Designing an antibody Fv against a YdhG-like protein

The target was a YdhG-like domain-containing protein from Algoriphagus.

Target sequence: MNPKPNSIEEYFSWFSPEIREKLQSIRDTLKKAVPEATEVISYHMPAIKTSEVLVYYAAQKNHIGYYPTNEPIIEFKKELAGYVTSKGVIQIPYDQELPLKLISDIAIFRREQALIKLENKKKKS

Starting Fv, numbered sequentially along each chain: VH: EVQLVQSGAEVKKPGASVKVSCKASGYTFTIYQMHWVRQAPGQGLEWIGGIQPKYGVTFYRRKFQGRVTMTADTSTSTVYMELSSLRSEDTAVYYCARRVYRLRHGFAYWGQGTLVTVSS VL: DVQVTQSPSSLSASVGDRVTITCRSSQSVNPNTGLNVLSWYLHKPGKAPQLLIYETSNRASGVPDRFSGSGSGTDFTLTISSLQPEDFATYYCQQSSLLSSTFGQGTKVEIK

Predicted complex (target, then binder):
């Protein structure tokens, strides 16, 4: 298990230029998709957060791991048919083009979930 | 094919409540928000609010807070909108409407409308 | 609540005319935030509204290419490049966020 980085830039510096370029593409896509989110390190990997952490991403040995929780994986099952998935995990092999639109859409779905949960809490008080 | 079928016209007195139903078919009911929009005679379209059926989470225009209740029955794929303390100004055609896509705004699918008449 | 204002309130036009309707939102519809978007509808008496344009410029399925949308920030435009007989109707813009929505007051397009 990798140590906890002090920043996203430090995390990226641990990987080859090819992998770093893919990580940067994901980072840029997430910033555009959810511009109000803050970037954090959580569970030793990059993530974006609003009222809660929305998605995580990491470089693994043979793939990029994208971790949006389980609900988006169920919701986007058709779009994810070409990827290996498990509970809360989407594997994007290094030899495939990054599905940036799907990465974006999943993050936007998570933002909507977080806002709905927050709004529901206000009504209960 | 996506279809939204609403309950029939209602005539109510001031102070009463009305509950309008919207039965959905042709898509996965739980993954799309359902919205309600009305048009009073001689007036424009007015958004009332919406519901996410999977979680039962509602969001209402401030003007209707406290008078409107939306609910969803996932077993029958039906959304209900109840409007209480009716006034003559609530006379309108009420529509249910669904977003064009799950993550894209814009209402592509509409019910046929339900006329609610509030008169003494 | 977000205020949404259309201009003009009504207009008279002939078949074949180019028609432009504008919509102004009190809150910025900022593509960089992705939180606020604008849609356009056509509405005829006795019928449900018809979605023409969603998210500023995307034509809904089955909508003719004479309809186009544009704009950013607070100012948005619906253009009908060559008005047809079936296009005489009332047009609405709609600002939407994830948890709220507001329609403009409408623009009635009448035959001259």

Every structure and outcome here reflects how a prediction model saw the interface, and none was measured in a lab.

The first mutant, VL L99→M, was predicted to weaken binding. The leucine, in CDR-L3, had rested against target E119, whereas with methionine the Fv could not be placed on the target with confidence. Methionine is longer and more flexible than leucine, which may have mattered, but there were no reliable new contacts to test that against. The starting Fv remained the best design so far.

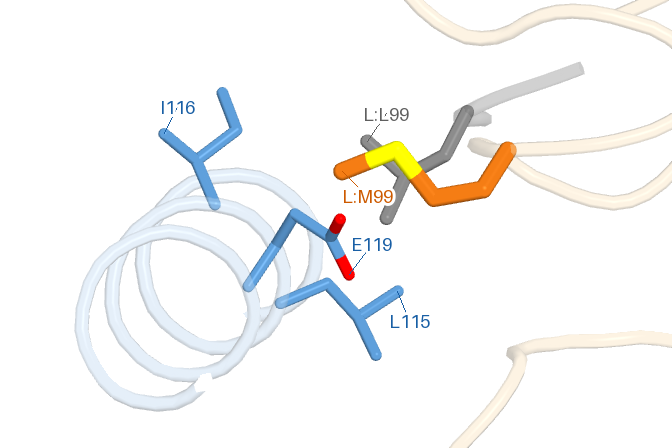
VL L99→M beside target L115, I116 and E119, with the old side chain in gray, the new one in orange and target residues in blue. These views use one predicted model apiece and draw its polar contacts as dashes; the discussion ignores those that don't recur across predictions.

VH Y101→W, in CDR-H3, was predicted to stabilize the complex. The tyrosine had made no consistent contact with the target. Tryptophan lay against target F76, D105, I108, F109 and E112, all in helices, and also hydrogen bonded to E112. Its larger ring system probably suited this patch because it could cover the hydrophobic side chains while offering an NH to a neighboring carboxylate.

The pose shifted as well. VH I31 gained contact with target E71, and VH Y32 both touched and hydrogen bonded to target E75. In exchange, VH Y55 lost its hydrogen bond to target E71, and VH L103 left target D105 and F109. This mutant became the best design so far.

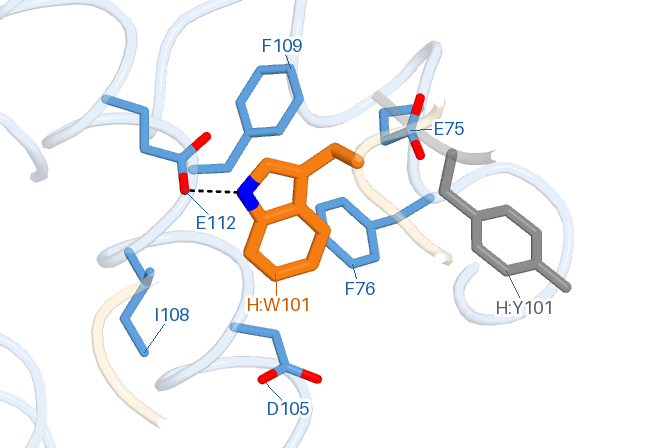
VH Y101→W with target E75, F76, D105, I108, F109 and E112, the old binder laid onto the new pose.

With VL L98→P, the prediction was for a less stable complex. This CDR-L3 leucine had sat against target E112, L115 and I116, and the proline mutant gave no dependable pose. Proline has less reach and restricts the backbone, so it could have removed hydrophobic contact, distorted the loop, or both. The leucine was kept.

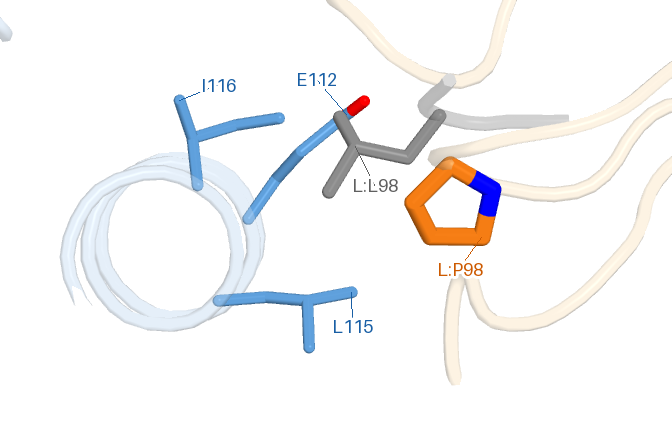
VL L98→P with target E112, L115 and I116.

VH V57→Y left predicted binding about where it was. In CDR-H2, valine had touched target I116 and N120, while tyrosine touched K117 and N120. VL L35 picked up target L115, but VH Q52 lost target I116, and VH Y55 lost both I116 and K117. The larger ring seemed to redistribute contacts along this helix without a net benefit, and the change was not carried forward.

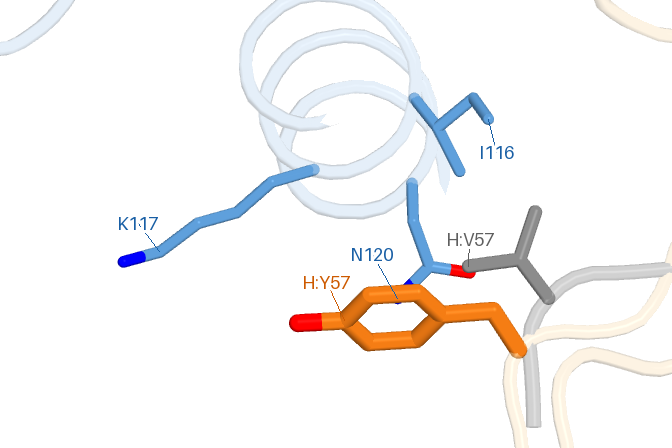
VH V57→Y with target I116, K117 and N120.

VL L99→V was predicted neither to stabilize nor to destabilize the complex appreciably. Where leucine had leaned on target E119, the shorter valine only grazed I116 and E119, and VH V57 lost its contact with target I116. Leucine's packing here therefore appeared to contribute little, although it stayed in the best design so far.

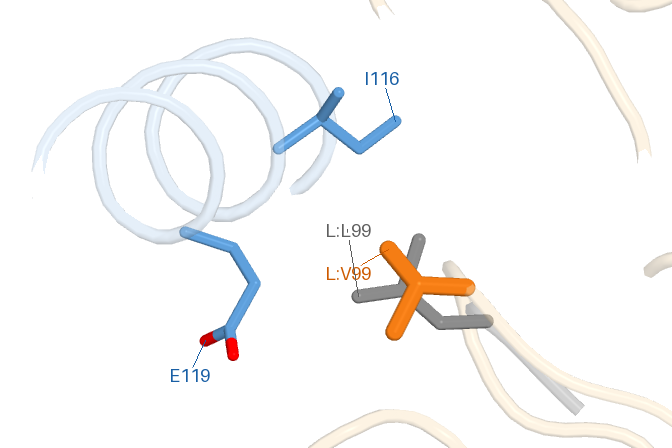
VL L99→V with target I116 and E119.

VL L99→M, now made in the presence of VH W101, was predicted to strengthen binding. Methionine rested on target E119 just as leucine had, so the contacts did not explain the gain. The same change had been unfavorable in the starting Fv, and the two backgrounds differed only at VH position 101. Perhaps the pose adopted with tryptophan accommodated a long, flexible side chain better. The methionine was carried forward.

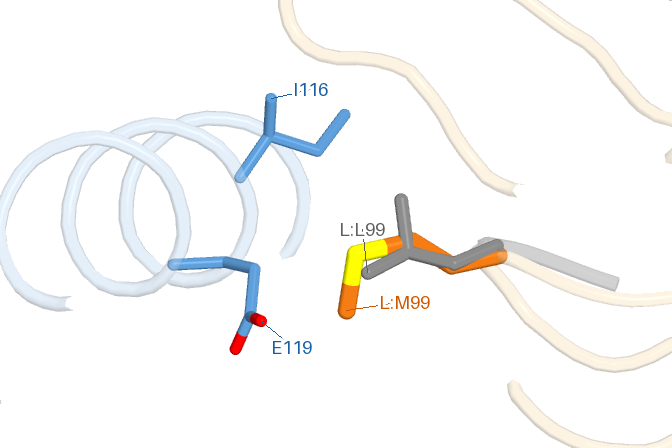
VL L99→M with target I116 and E119.

Weaker binding was predicted for VH R104→S. The CDR-H3 arginine had been close to target K101, an apparently unfavorable pairing of positive charges. Serine removed that pairing but found no lasting contact of its own, and VH V57 came away from target I116. These contacts did not fully account for the result. Arginine may have supported the loop or complemented the many acidic residues of the wider site, and it was retained.

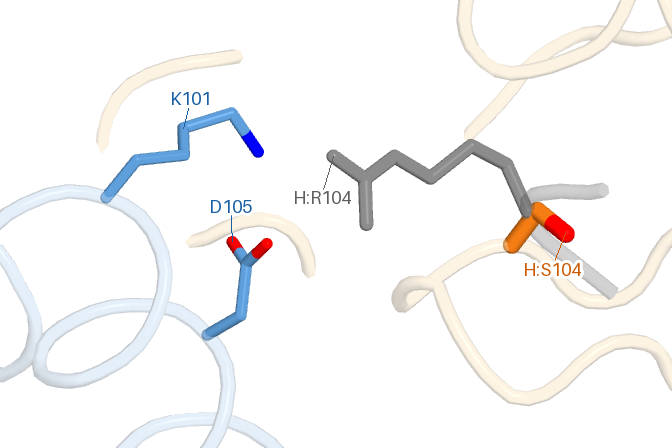
VH R104→S with target K101 and D105.

VH Y55→K was predicted to destabilize the complex severely. The CDR-H2 tyrosine had lain across target I116 and K117, and with lysine no trustworthy pose emerged. A likely reason was that a broad ring, able to pack against isoleucine and the aliphatic part of lysine, had been traded for a positive charge next to target K117. Tyrosine stayed.

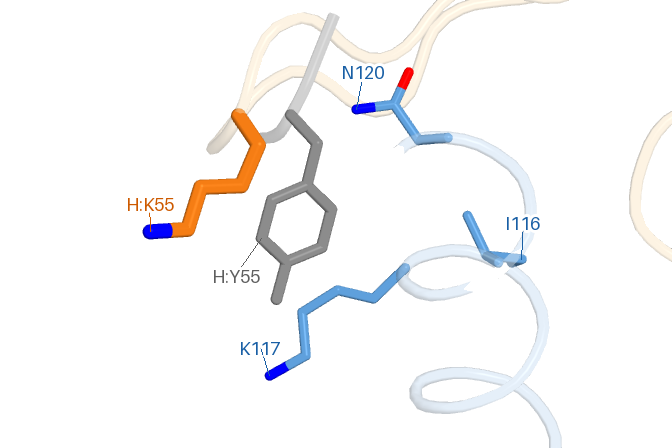
VH Y55→K with target I116, K117 and N120.

In CDR-H1, VH Y32→L made little difference to the predicted stability of the complex. Tyrosine had touched and hydrogen bonded to target E75, while leucine had no persistent partner. However, VH I31 gained contact with target E75 and VL M99 with target I116, which may have offset the loss. The best design so far kept its tyrosine.

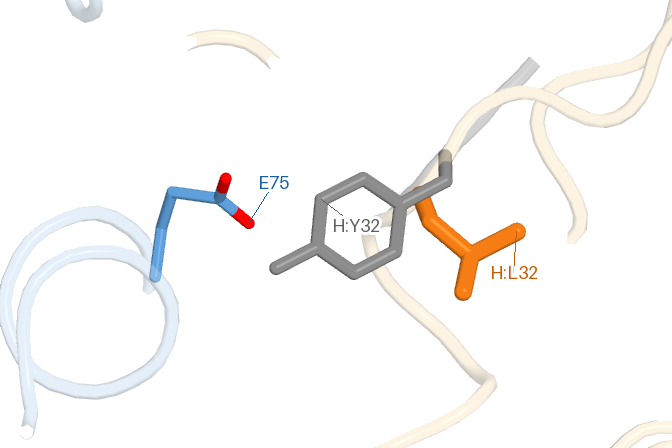
VH Y32→L with target E75.

The mutant VH W101→K was predicted to weaken binding. Lysine kept neither tryptophan's packing against target F76, D105, I108 and F109 nor its hydrogen bond to E112, and it formed no steady salt bridge despite the acids in that patch. The pose moved, and several contacts returned to their starting pattern: VH I31 left target E71 and I74 for E75, VH Y32 lost its hydrogen bond to target E75, VH Y55 regained its bond to target E71, and VH L103 went back to target D105. This suggested that a positive charge could not replace the large ring, and tryptophan was retained.

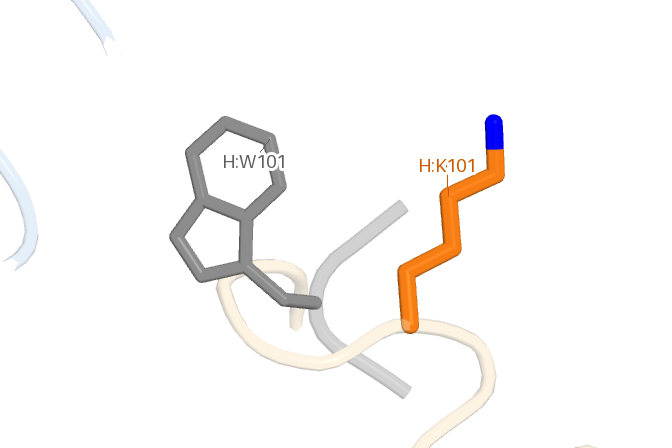
VH W101→K, with the old binder laid onto the new pose and no target residue near enough to be drawn.

For VH K54→N, in CDR-H2, the prediction was stronger binding. Lysine's salt bridge with target E71 became a hydrogen bond from asparagine. Next door, VH Y55 gained hydrogen bonds to target E71 and Q113. Farther off, VL M99 added contact with target I116, while VL T33 lost a backbone hydrogen bond to target R111. Exposed salt bridges are often worth little because water solvates both partners well, and the shorter amide may have let the neighboring tyrosine share the glutamate. The change joined VH W101 and VL M99 in the best design so far.

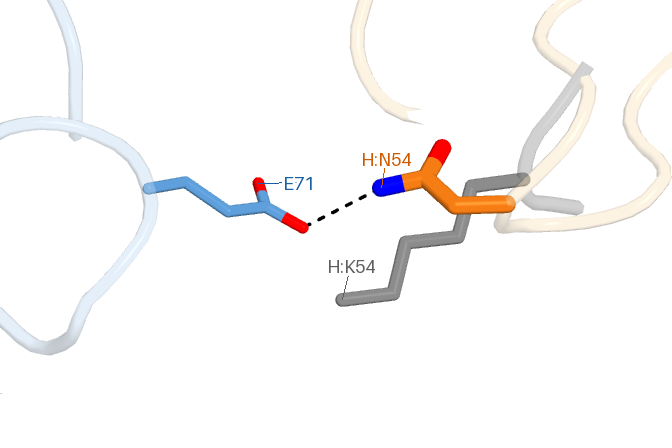
VH K54→N with target E71.

VH W101→Y, which restored the starting residue, was predicted to weaken binding greatly. Tryptophan had still been covering target F76, D105, I108 and F109 and bonding to E112, whereas the tyrosine mutant could not be positioned reliably. Being aromatic was apparently not enough, and VH N54 and VL M99 did not make up for the missing indole. The reversion was discarded.

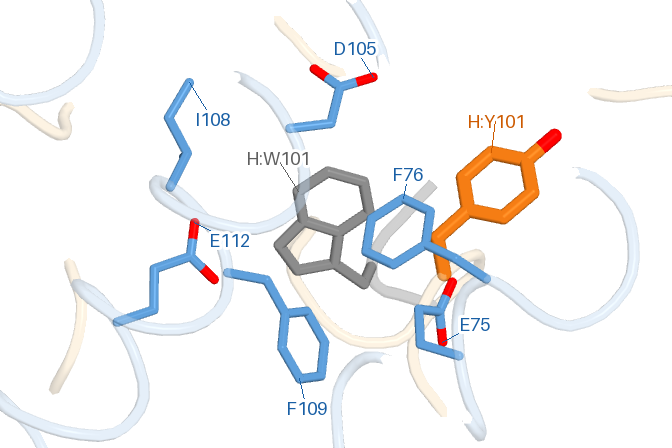
VH W101→Y laid onto the earlier design's pose, with target E75, F76, D105, I108, F109 and E112.

A large predicted destabilization followed VH I31→N. The CDR-H1 isoleucine had nestled against target E71 and I74, and asparagine left the pose uncertain. The two side chains are not far apart in size, so the loss of a nonpolar surface facing target I74 was a plausible cause. Isoleucine remained.

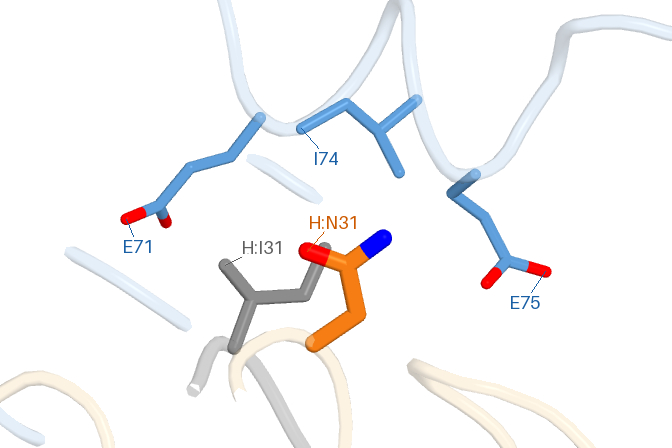
VH I31→N laid onto the earlier design's pose, with target E71, I74 and E75.

VH R104→F was predicted to make binding much weaker. In the best design so far, this arginine now formed a salt bridge with target E112. Phenylalanine could not supply that charge, and the mutant had no convincing pose. Together with the serine result, this suggested that the position benefited from a long, positively charged side chain, though the salt bridge had not been present when serine was tried. Arginine was kept.

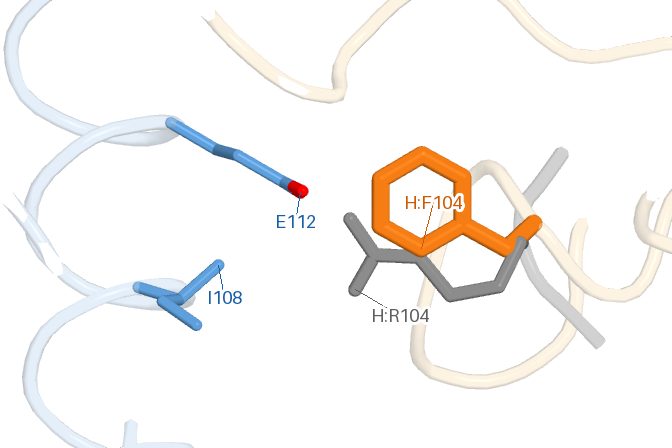
VH R104→F laid onto the earlier design's pose, with target I108 and E112.

The best design overall was VH K54→N + VH Y101→W + VL L99→M. It was predicted to form a far more stable complex than the starting Fv, with moderate confidence in the modelled interface.

Final sequence: VH: EVQLVQSGAEVKKPGASVKVSCKASGYTFTIYQMHWVRQAPGQGLEWIGGIQPNYGVTFYRRKFQGRVTMTADTSTSTVYMELSSLRSEDTAVYYCARRVWRLRHGFAYWGQGTLVTVSS VL: DVQVTQSPSSLSASVGDRVTITCRSSQSVNPNTGLNVLSWYLHKPGKAPQLLIYETSNRASGVPDRFSGSGSGTDFTLTISSLQPEDFATYYCQQSSLMSSTFGQGTKVEIK

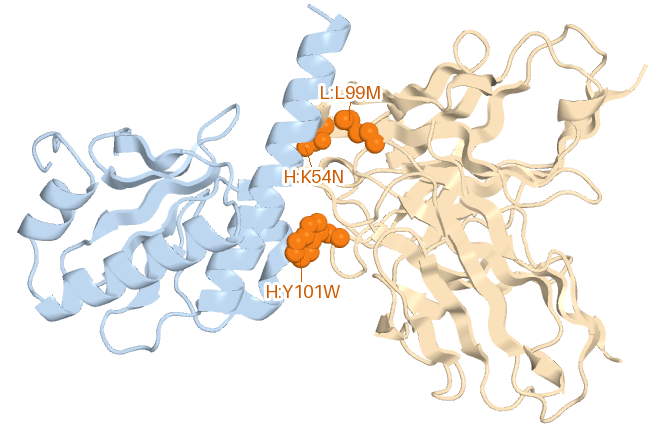
The whole final complex, with the target in pale blue, the binder in pale orange and side chains that differ from the start as orange spheres.

Above all, the predictions favored tryptophan at VH 101, covering the target patch of F76, D105, I108 and F109 and hydrogen bonding to E112. Neither tyrosine nor lysine could stand in for it. Around it, arginines met the target's acids: VH R104 paired with E112, and VH R102, which was never varied, paired with E75 and E79. At target E71, however, hydrogen bonds from VH N54 and VH Y55 were preferred to a lysine salt bridge.

The predictions also favored nonpolar or aromatic surface at VH I31 against target I74, VH Y55 against target I116 and K117, and VL L98 against target L115 and I116. Methionine at VL 99, beside target I116 and E119, helped only once VH W101 was present. VH 32 tolerated leucine and VH 57 tolerated tyrosine, without gain. The changes to avoid, by these predictions, were giving up the tryptophan, or placing asparagine at VH 31, lysine at VH 55, proline at VL 98, or serine or phenylalanine at VH 104.